The nanobody covered a largely hydrophobic face of the T-cell receptor alpha chain V region CTL-F3, from a muroid rodent. Strands rich in phenylalanine, tyrosine and leucine made up part of this surface, and loops supplied the rest, including a stretch of small alanine and glycine residues.

Target sequence: MNMRPDTCSVLVLLLMLRRNNGDSVTQTEGLVTLTEGLPVMLNCTYQSTYSPFLFWYVQHLNEAPKLLFKSFTDNKRPEHQGFHATLHKSSSSFHLQKSSAQLSDSALYYCALSNAGAKLTFGGGTRLTVRP

Starting nanobody: DVQLVESGGGLVQPGGSLRLSCAASGRTISKYAMGWFRQAPGKEREFIGAISRSGTAYYYALSEKGRFTISRDNSKNTLYLQMNSLRPEDTAVYYCAADDSGGDLGYFYAYWGQGTLVTVSS

Predicted starting complex, target first:
Amino acid sequence: MNMRPDTCSVLVLLLMLRRNNGDSVTQTEGLVTLTEGLPVMLNCTYQSTYSPFLFWYVQHLNEAPKLLFKSFTDNKRPEHQGFHATLHKSSSSFHLQKSSAQLSDSALYYCALSNAGAKLTFGGGTRLTVRP
Amino acid sequence: DVQLVESGGGLVQPGGSLRLSCAASGRTISKYAMGWFRQAPGKEREFIGAISRSGTAYYYALSEKGRFTISRDNSKNTLYLQMNSLRPEDTAVYYCAADDSGGDLGYFYAYWGQGTLVTVSS
């Protein structure tokens, strides 16, 4: 090919759209052990470019992961099992909370984010163990 | 609700190939954007690739370009992941997932399979 097509405007547009390689989700605790009845607080912070959606997933032993919470959902829905999370853009956080831990809450919890595309970026996960 | 079951995992030598299946029941997969994810031991779950609900668009993680191919067979209600030129770092549990946004692209994956283990080792 001796002629190079002029893609200057396309290339500039791609560079301006900037890859999302910097997207990350941090769950600072890999393991949280609580006595039944105590408050639950699972940490999630993130770094993202534009208008992220945040999610919490739960995966019980030998079960498939299940979507537990979305950043745009009302906290008081029954499917949340008493969990709630609020997206705080100022601190880039989406912490998962519950006022009183139940034995059935023992599971792996993943925080994840999406930036208006097919990709979903996960945190490292937090194993919650609730004991009597 | 759609239920998803992955299969086809196993032990394979480096450089080998493997095709994973994700069989759906309860609902047809043509109603969902679908994705493949994996989680290696001690690593974060990562996105591999996705197919739009309409089936007109495919998305792959940059690191997997050219080695992995997603396909869908609506008549068998099954999603596939063809993996070629496998490497030890491809060892992971592989998951399929279905988006519940109602849109064409996968924004939030609400339904997941239990996973199938792929081990790439000599």

Numbering is sequential along each chain and follows no antibody scheme. Every structure and outcome here was predicted by computer, and none was measured in a lab.

At the start, the binder's framework residues F37, R45 and W112 gathered around target F122, while its CDR3 loop reached target F55, Y57, L67 and A118. Each design was made from, and compared with, the best one so far, called the baseline.

## Design 1: Y107L/Y109V

Y107L/Y109V made the modelled interaction much weaker. In the binder's CDR3, the backbones of Y107 and Y109 had hydrogen-bonded to target S114 and Y57, respectively. Y109 had also bonded to the backbone of target A118 and rested against target L120. With both tyrosines made aliphatic, the binder could not be placed reliably, and neither substitution could be blamed alone.

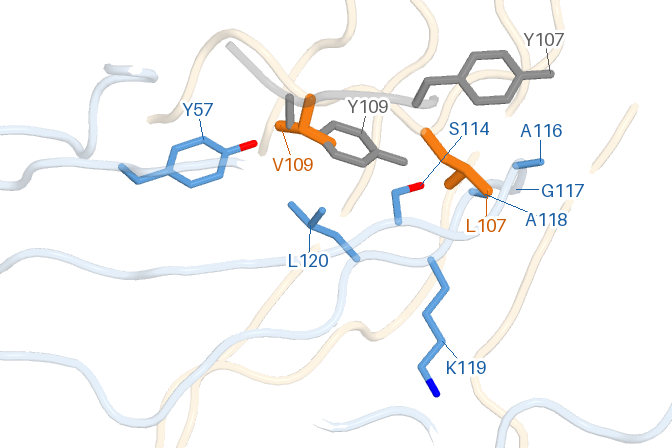
Y107L/Y109V laid onto the earlier pose near target Y57, S114, A118 and L120, with old side chains gray, new ones orange and target residues blue. Here and below, any dashes link polar atoms that lie close in one sampled model; the text goes by what most predictions agree on, which may be fewer bonds.

## Design 2: F108L/Y109L

With F108L/Y109L, the modelled interaction weakened sharply. Binder F108 had spanned target F55, L67, K70 and F72. Leucines kept this part of CDR3 hydrophobic but removed both rings and a hydroxyl, and no dependable pose emerged.

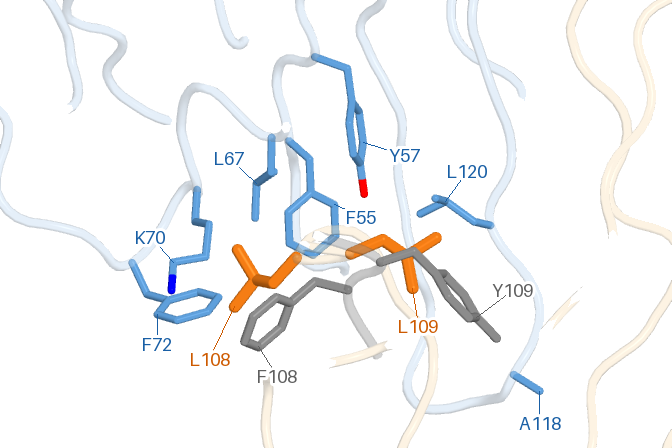
F108L/Y109L laid onto the earlier pose near target F55, Y57, L67 and L120.

## Design 3: A110F

A110F gave a weaker modelled interaction. The small CDR3 alanine had sat against target L67. A phenyl ring may have been too bulky there, although the pose was too uncertain to show a clash.

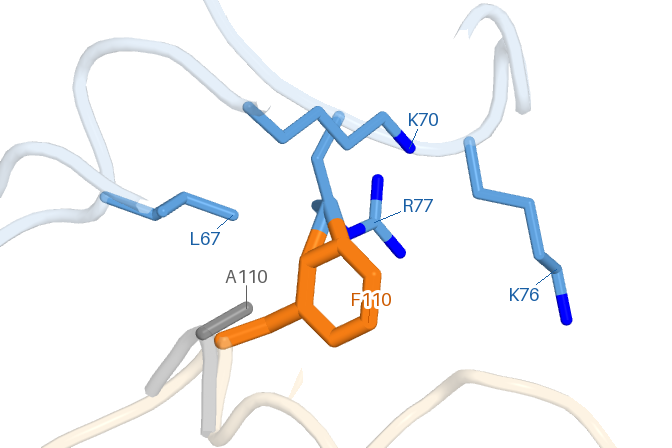
A110F with target L67, K70, K76 and R77.

## Design 4: A50Y

A50Y, in CDR2, weakened the modelled interaction. Alanine had only grazed target A118. Tyrosine offered more surface but needed more room, and the binder's placement became uncertain.

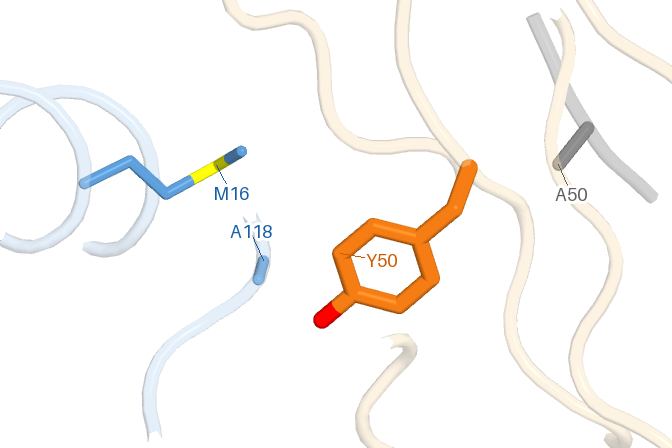
A50Y with target M16 and A118.

## Design 5: Y59F/F108H

After Y59F/F108H, the modelled interaction was far weaker. Binder Y59, in CDR2, had leaned on target A118 and now lost its hydroxyl, while histidine made position 108 more polar opposite a mostly hydrophobic patch. No reliable pose remained, and either change could have been responsible.

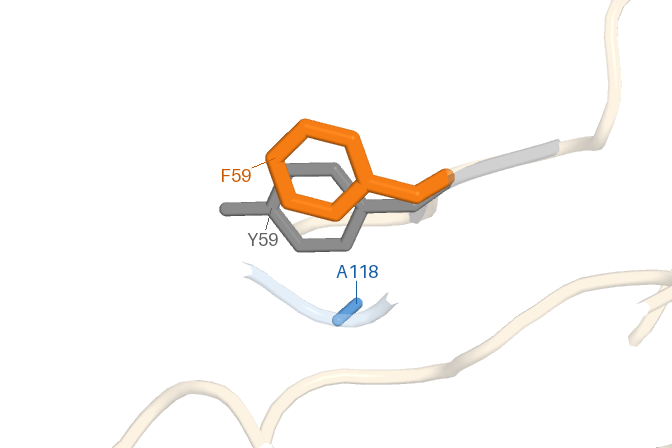
Y59F laid onto the earlier pose beside target A118.

## Design 6: Y109S

Y109S alone left the modelled interaction much weaker. No trustworthy pose was found, but serine was probably too short to reach the backbone of target A118 or to cover target L120, despite having a hydroxyl.

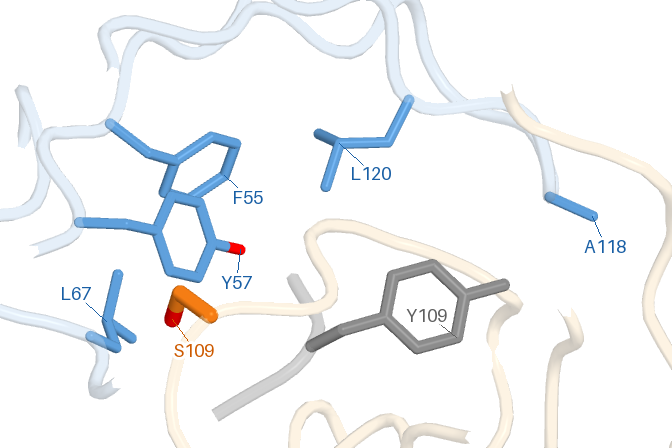
Y109S laid onto the earlier pose near target Y57, A118 and L120.

## Design 7: Y32I/Y107R

Y32I/Y107R left the modelled interaction about the same and was not kept. Binder position 32, in CDR1, had no lasting target contact with either residue. R107 lost the backbone hydrogen bond to target S114 and only brushed target F55, S114, N115 and A116, while binder F108 came off target L67. The lost contacts therefore seemed dispensable.

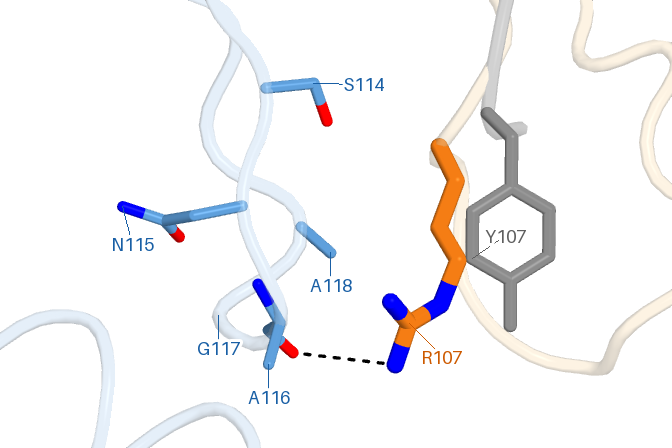
Y107R beside target S114 through A118.

## Design 8: Y109W

Y109W weakened the modelled interaction greatly, and the pose became unreliable. Tryptophan is aromatic and can donate a hydrogen bond, but its larger ring may have fitted poorly by target A118 and L120.

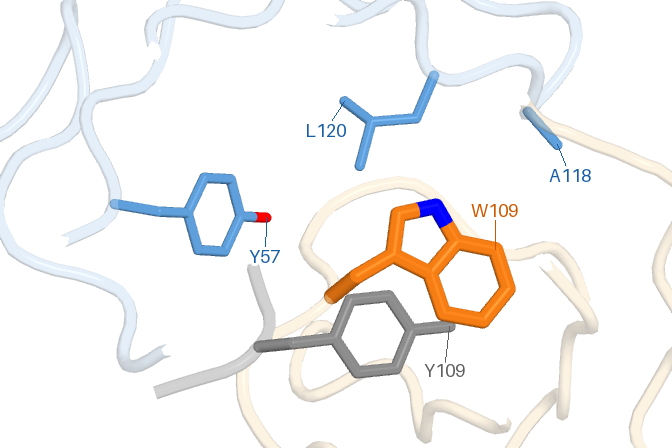
Y109W with target Y57, A118 and L120.

## Design 9: Y109F

Y109F produced a far weaker modelled interaction, with no convincing pose. Only the hydroxyl had been removed, suggesting that its bond to the backbone of target A118 mattered. Together with serine and tryptophan, this pointed to a need for both tyrosine's shape and its polar tip.

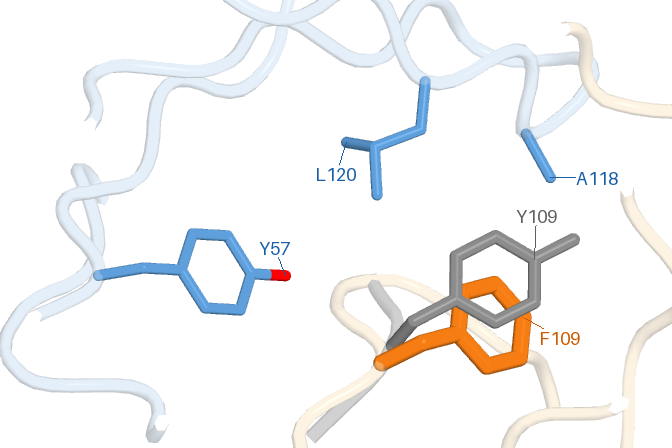
Y109F with target Y57, A118 and L120.

## Design 10: L105K/G106P

With L105K/G106P, the modelled interaction became much stronger, and this design became the baseline. In CDR3, L105 had made no lasting contact, and G106 had only skimmed target G117 and A118. Now K105 hydrogen-bonded to the backbone of target A116 and lay against target G117, while P106 rested on target A118.

Small residues leave their backbone accessible, which plausibly suited lysine's long reach. Proline may also have stiffened the binder's loop. The two contributions were not separated.

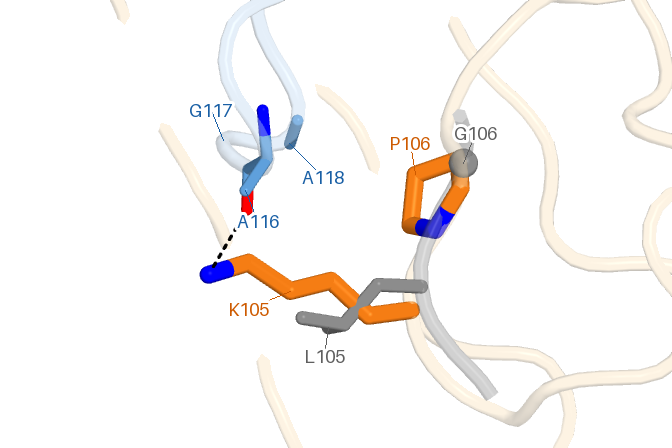
L105K/G106P with target A116, G117 and A118.

## Design 11: F108L/Y109L

On the new baseline, F108L/Y109L again made the modelled interaction much weaker. Both aromatic residues had been packing against the target and bonding through their backbones to target Y57. Their replacement left the pose unresolved, even with binder K105 and P106 present.

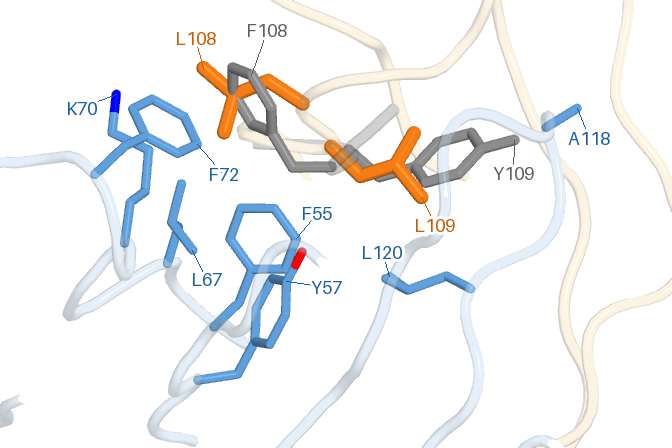
F108L/Y109L laid onto the earlier pose near target F55, Y57, F72 and A118.

## Design 12: A50Y

Repeating A50Y led to a weaker modelled interaction. This time the tyrosine settled against target A118, and binder Y60 gained packing and a hydrogen bond with target K119. However, binder Y59 left target A118, and hydrogen bonds from binder R45 to target Q59 and from the binder's F108 backbone to target Y57 disappeared. The added bulk seemed to have shifted the wider interface.

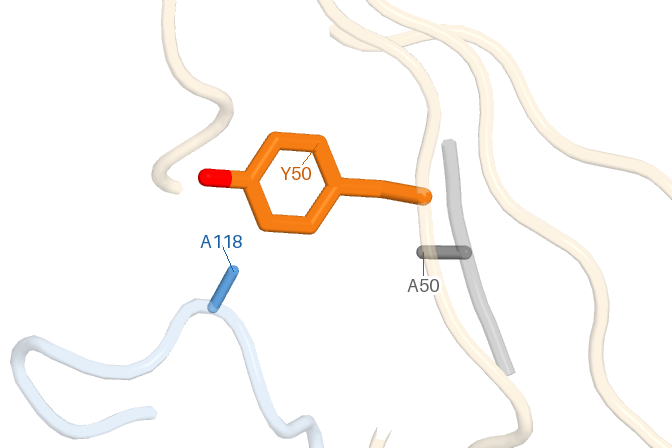
A50Y beside target A118.

## Design 13: P106G/Y109W

P106G/Y109W caused a steep weakening of the modelled interaction. Both original residues had touched target A118, and the variant could not be positioned with confidence. Since Y109W had been costly alone, this said little about the proline.

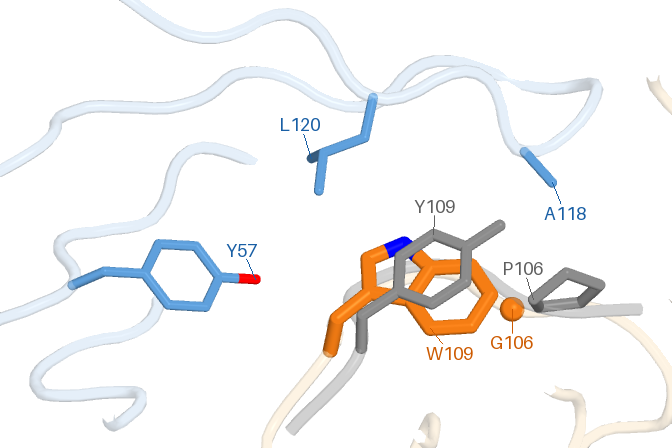
P106G/Y109W with target Y57, A118 and L120.

## Design 14: Y59V/P106V

Under Y59V/P106V, the modelled interaction held roughly steady, and the baseline stayed. Binder V59 lost touch with the target, while V106 met target F53, F55 and A116 instead of A118. Binder Y107 traded its bond to target S114 for a backbone-to-backbone bond with target G117 and packing on G117 and A118. Binder F108 lost its bond to target Y57. Gains and losses apparently balanced.

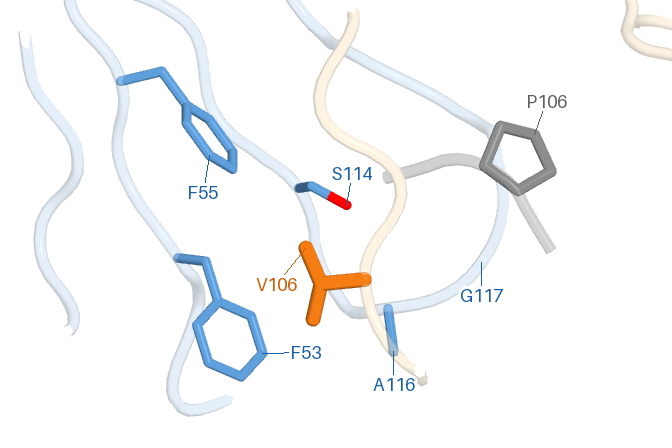
P106V near target F53, F55 and A116, with the old binder laid onto the new pose.

## Design 15: F108V

F108V strengthened the modelled interaction and was carried into the baseline. Valine kept contact with target F55 but gave up target L67, K70 and F72 and the backbone bond to target Y57. Binder Y107 also lost its bond to target S114. These losses did not explain the gain, though a compact, branched side chain may have suited the loop's shape.

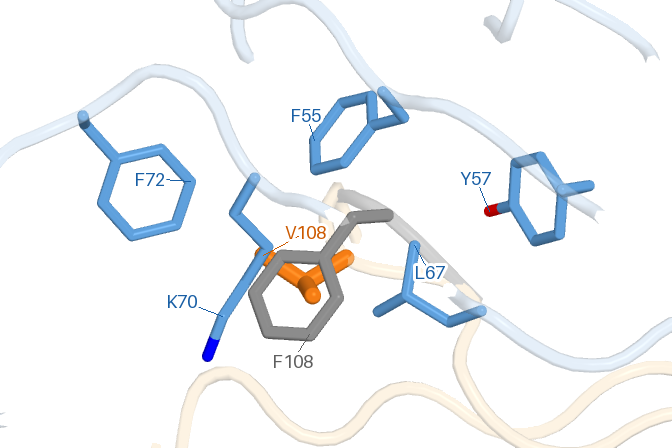
F108V with target F55, Y57, L67, K70 and F72.

## Design 16: Y109W

Placed next to binder V108, Y109W made the modelled interaction far weaker. Yet tryptophan retained tyrosine's hydrogen bonds and packing with target Y57, A118 and L120, and only binder K105's packing on target G117 was lost. The contacts hardly accounted for so large a drop, a reminder that the same partners need not mean an equally good fit.

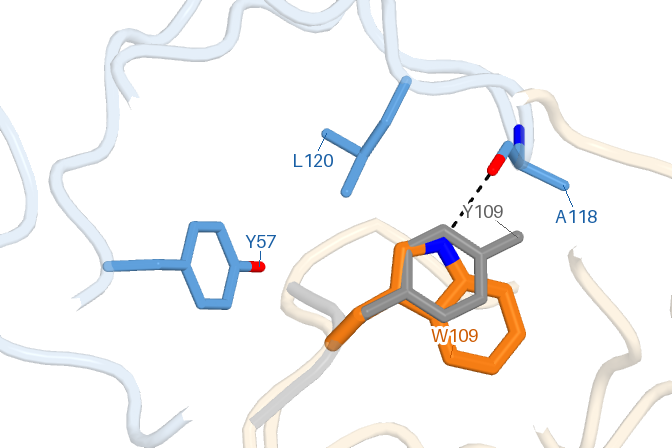
Y109W beside target Y57, A118 and L120.

## Design 17: Y107L

Y107L left the modelled interaction essentially unchanged and was not adopted. Leucine preserved the contact with target F53 and added target A116, while binder V108 reached target K70. This tolerance suggested that Y109V had driven the loss in design 1, although the baselines differed.

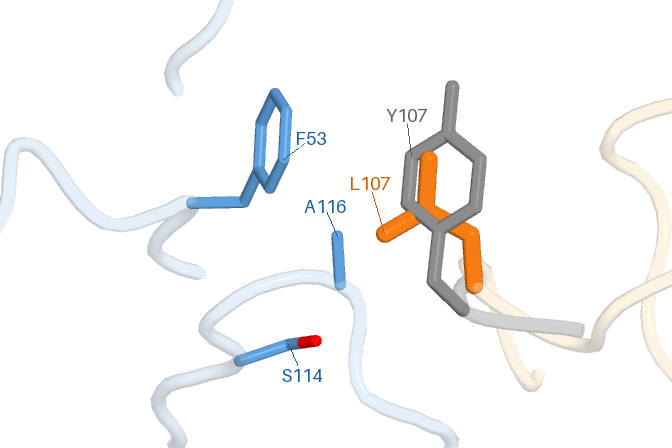
Y107L with target F53, S114 and A116.

## What the predictions favored

The best design was design 15, carrying L105K/G106P/F108V. Its interface was predicted with confidence, and its modelled interaction was much stronger than the starting nanobody's.

Final sequence: DVQLVESGGGLVQPGGSLRLSCAASGRTISKYAMGWFRQAPGKEREFIGAISRSGTAYYYALSEKGRFTISRDNSKNTLYLQMNSLRPEDTAVYYCAADDSGGDKPYVYAYWGQGTLVTVSS

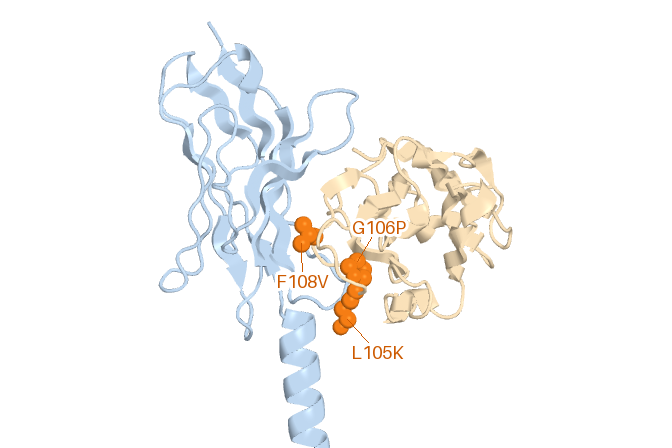
The final complex, with the target pale blue, the binder pale orange and the L105K/G106P/F108V side chains as orange spheres.

Above all, the predictions favored tyrosine at binder position 109, with its ring against target L120 and its hydroxyl at the backbone of target A118. They favored lysine at 105 paired with proline at 106 along the target's A116 to A118 stretch and, in that setting, a compact valine at 108 against target F55. Binder position 107 was more permissive, and valines at 59 and 106 were tolerated together.

The binder's framework residues F37, R45 and W112 still covered target F122, and binder F47 lay against target A118 and K119, though none of these was varied. The changes to avoid, according to the predictions, were bulky aromatics in place of binder A50 or A110 and every replacement tried for Y109, even phenylalanine.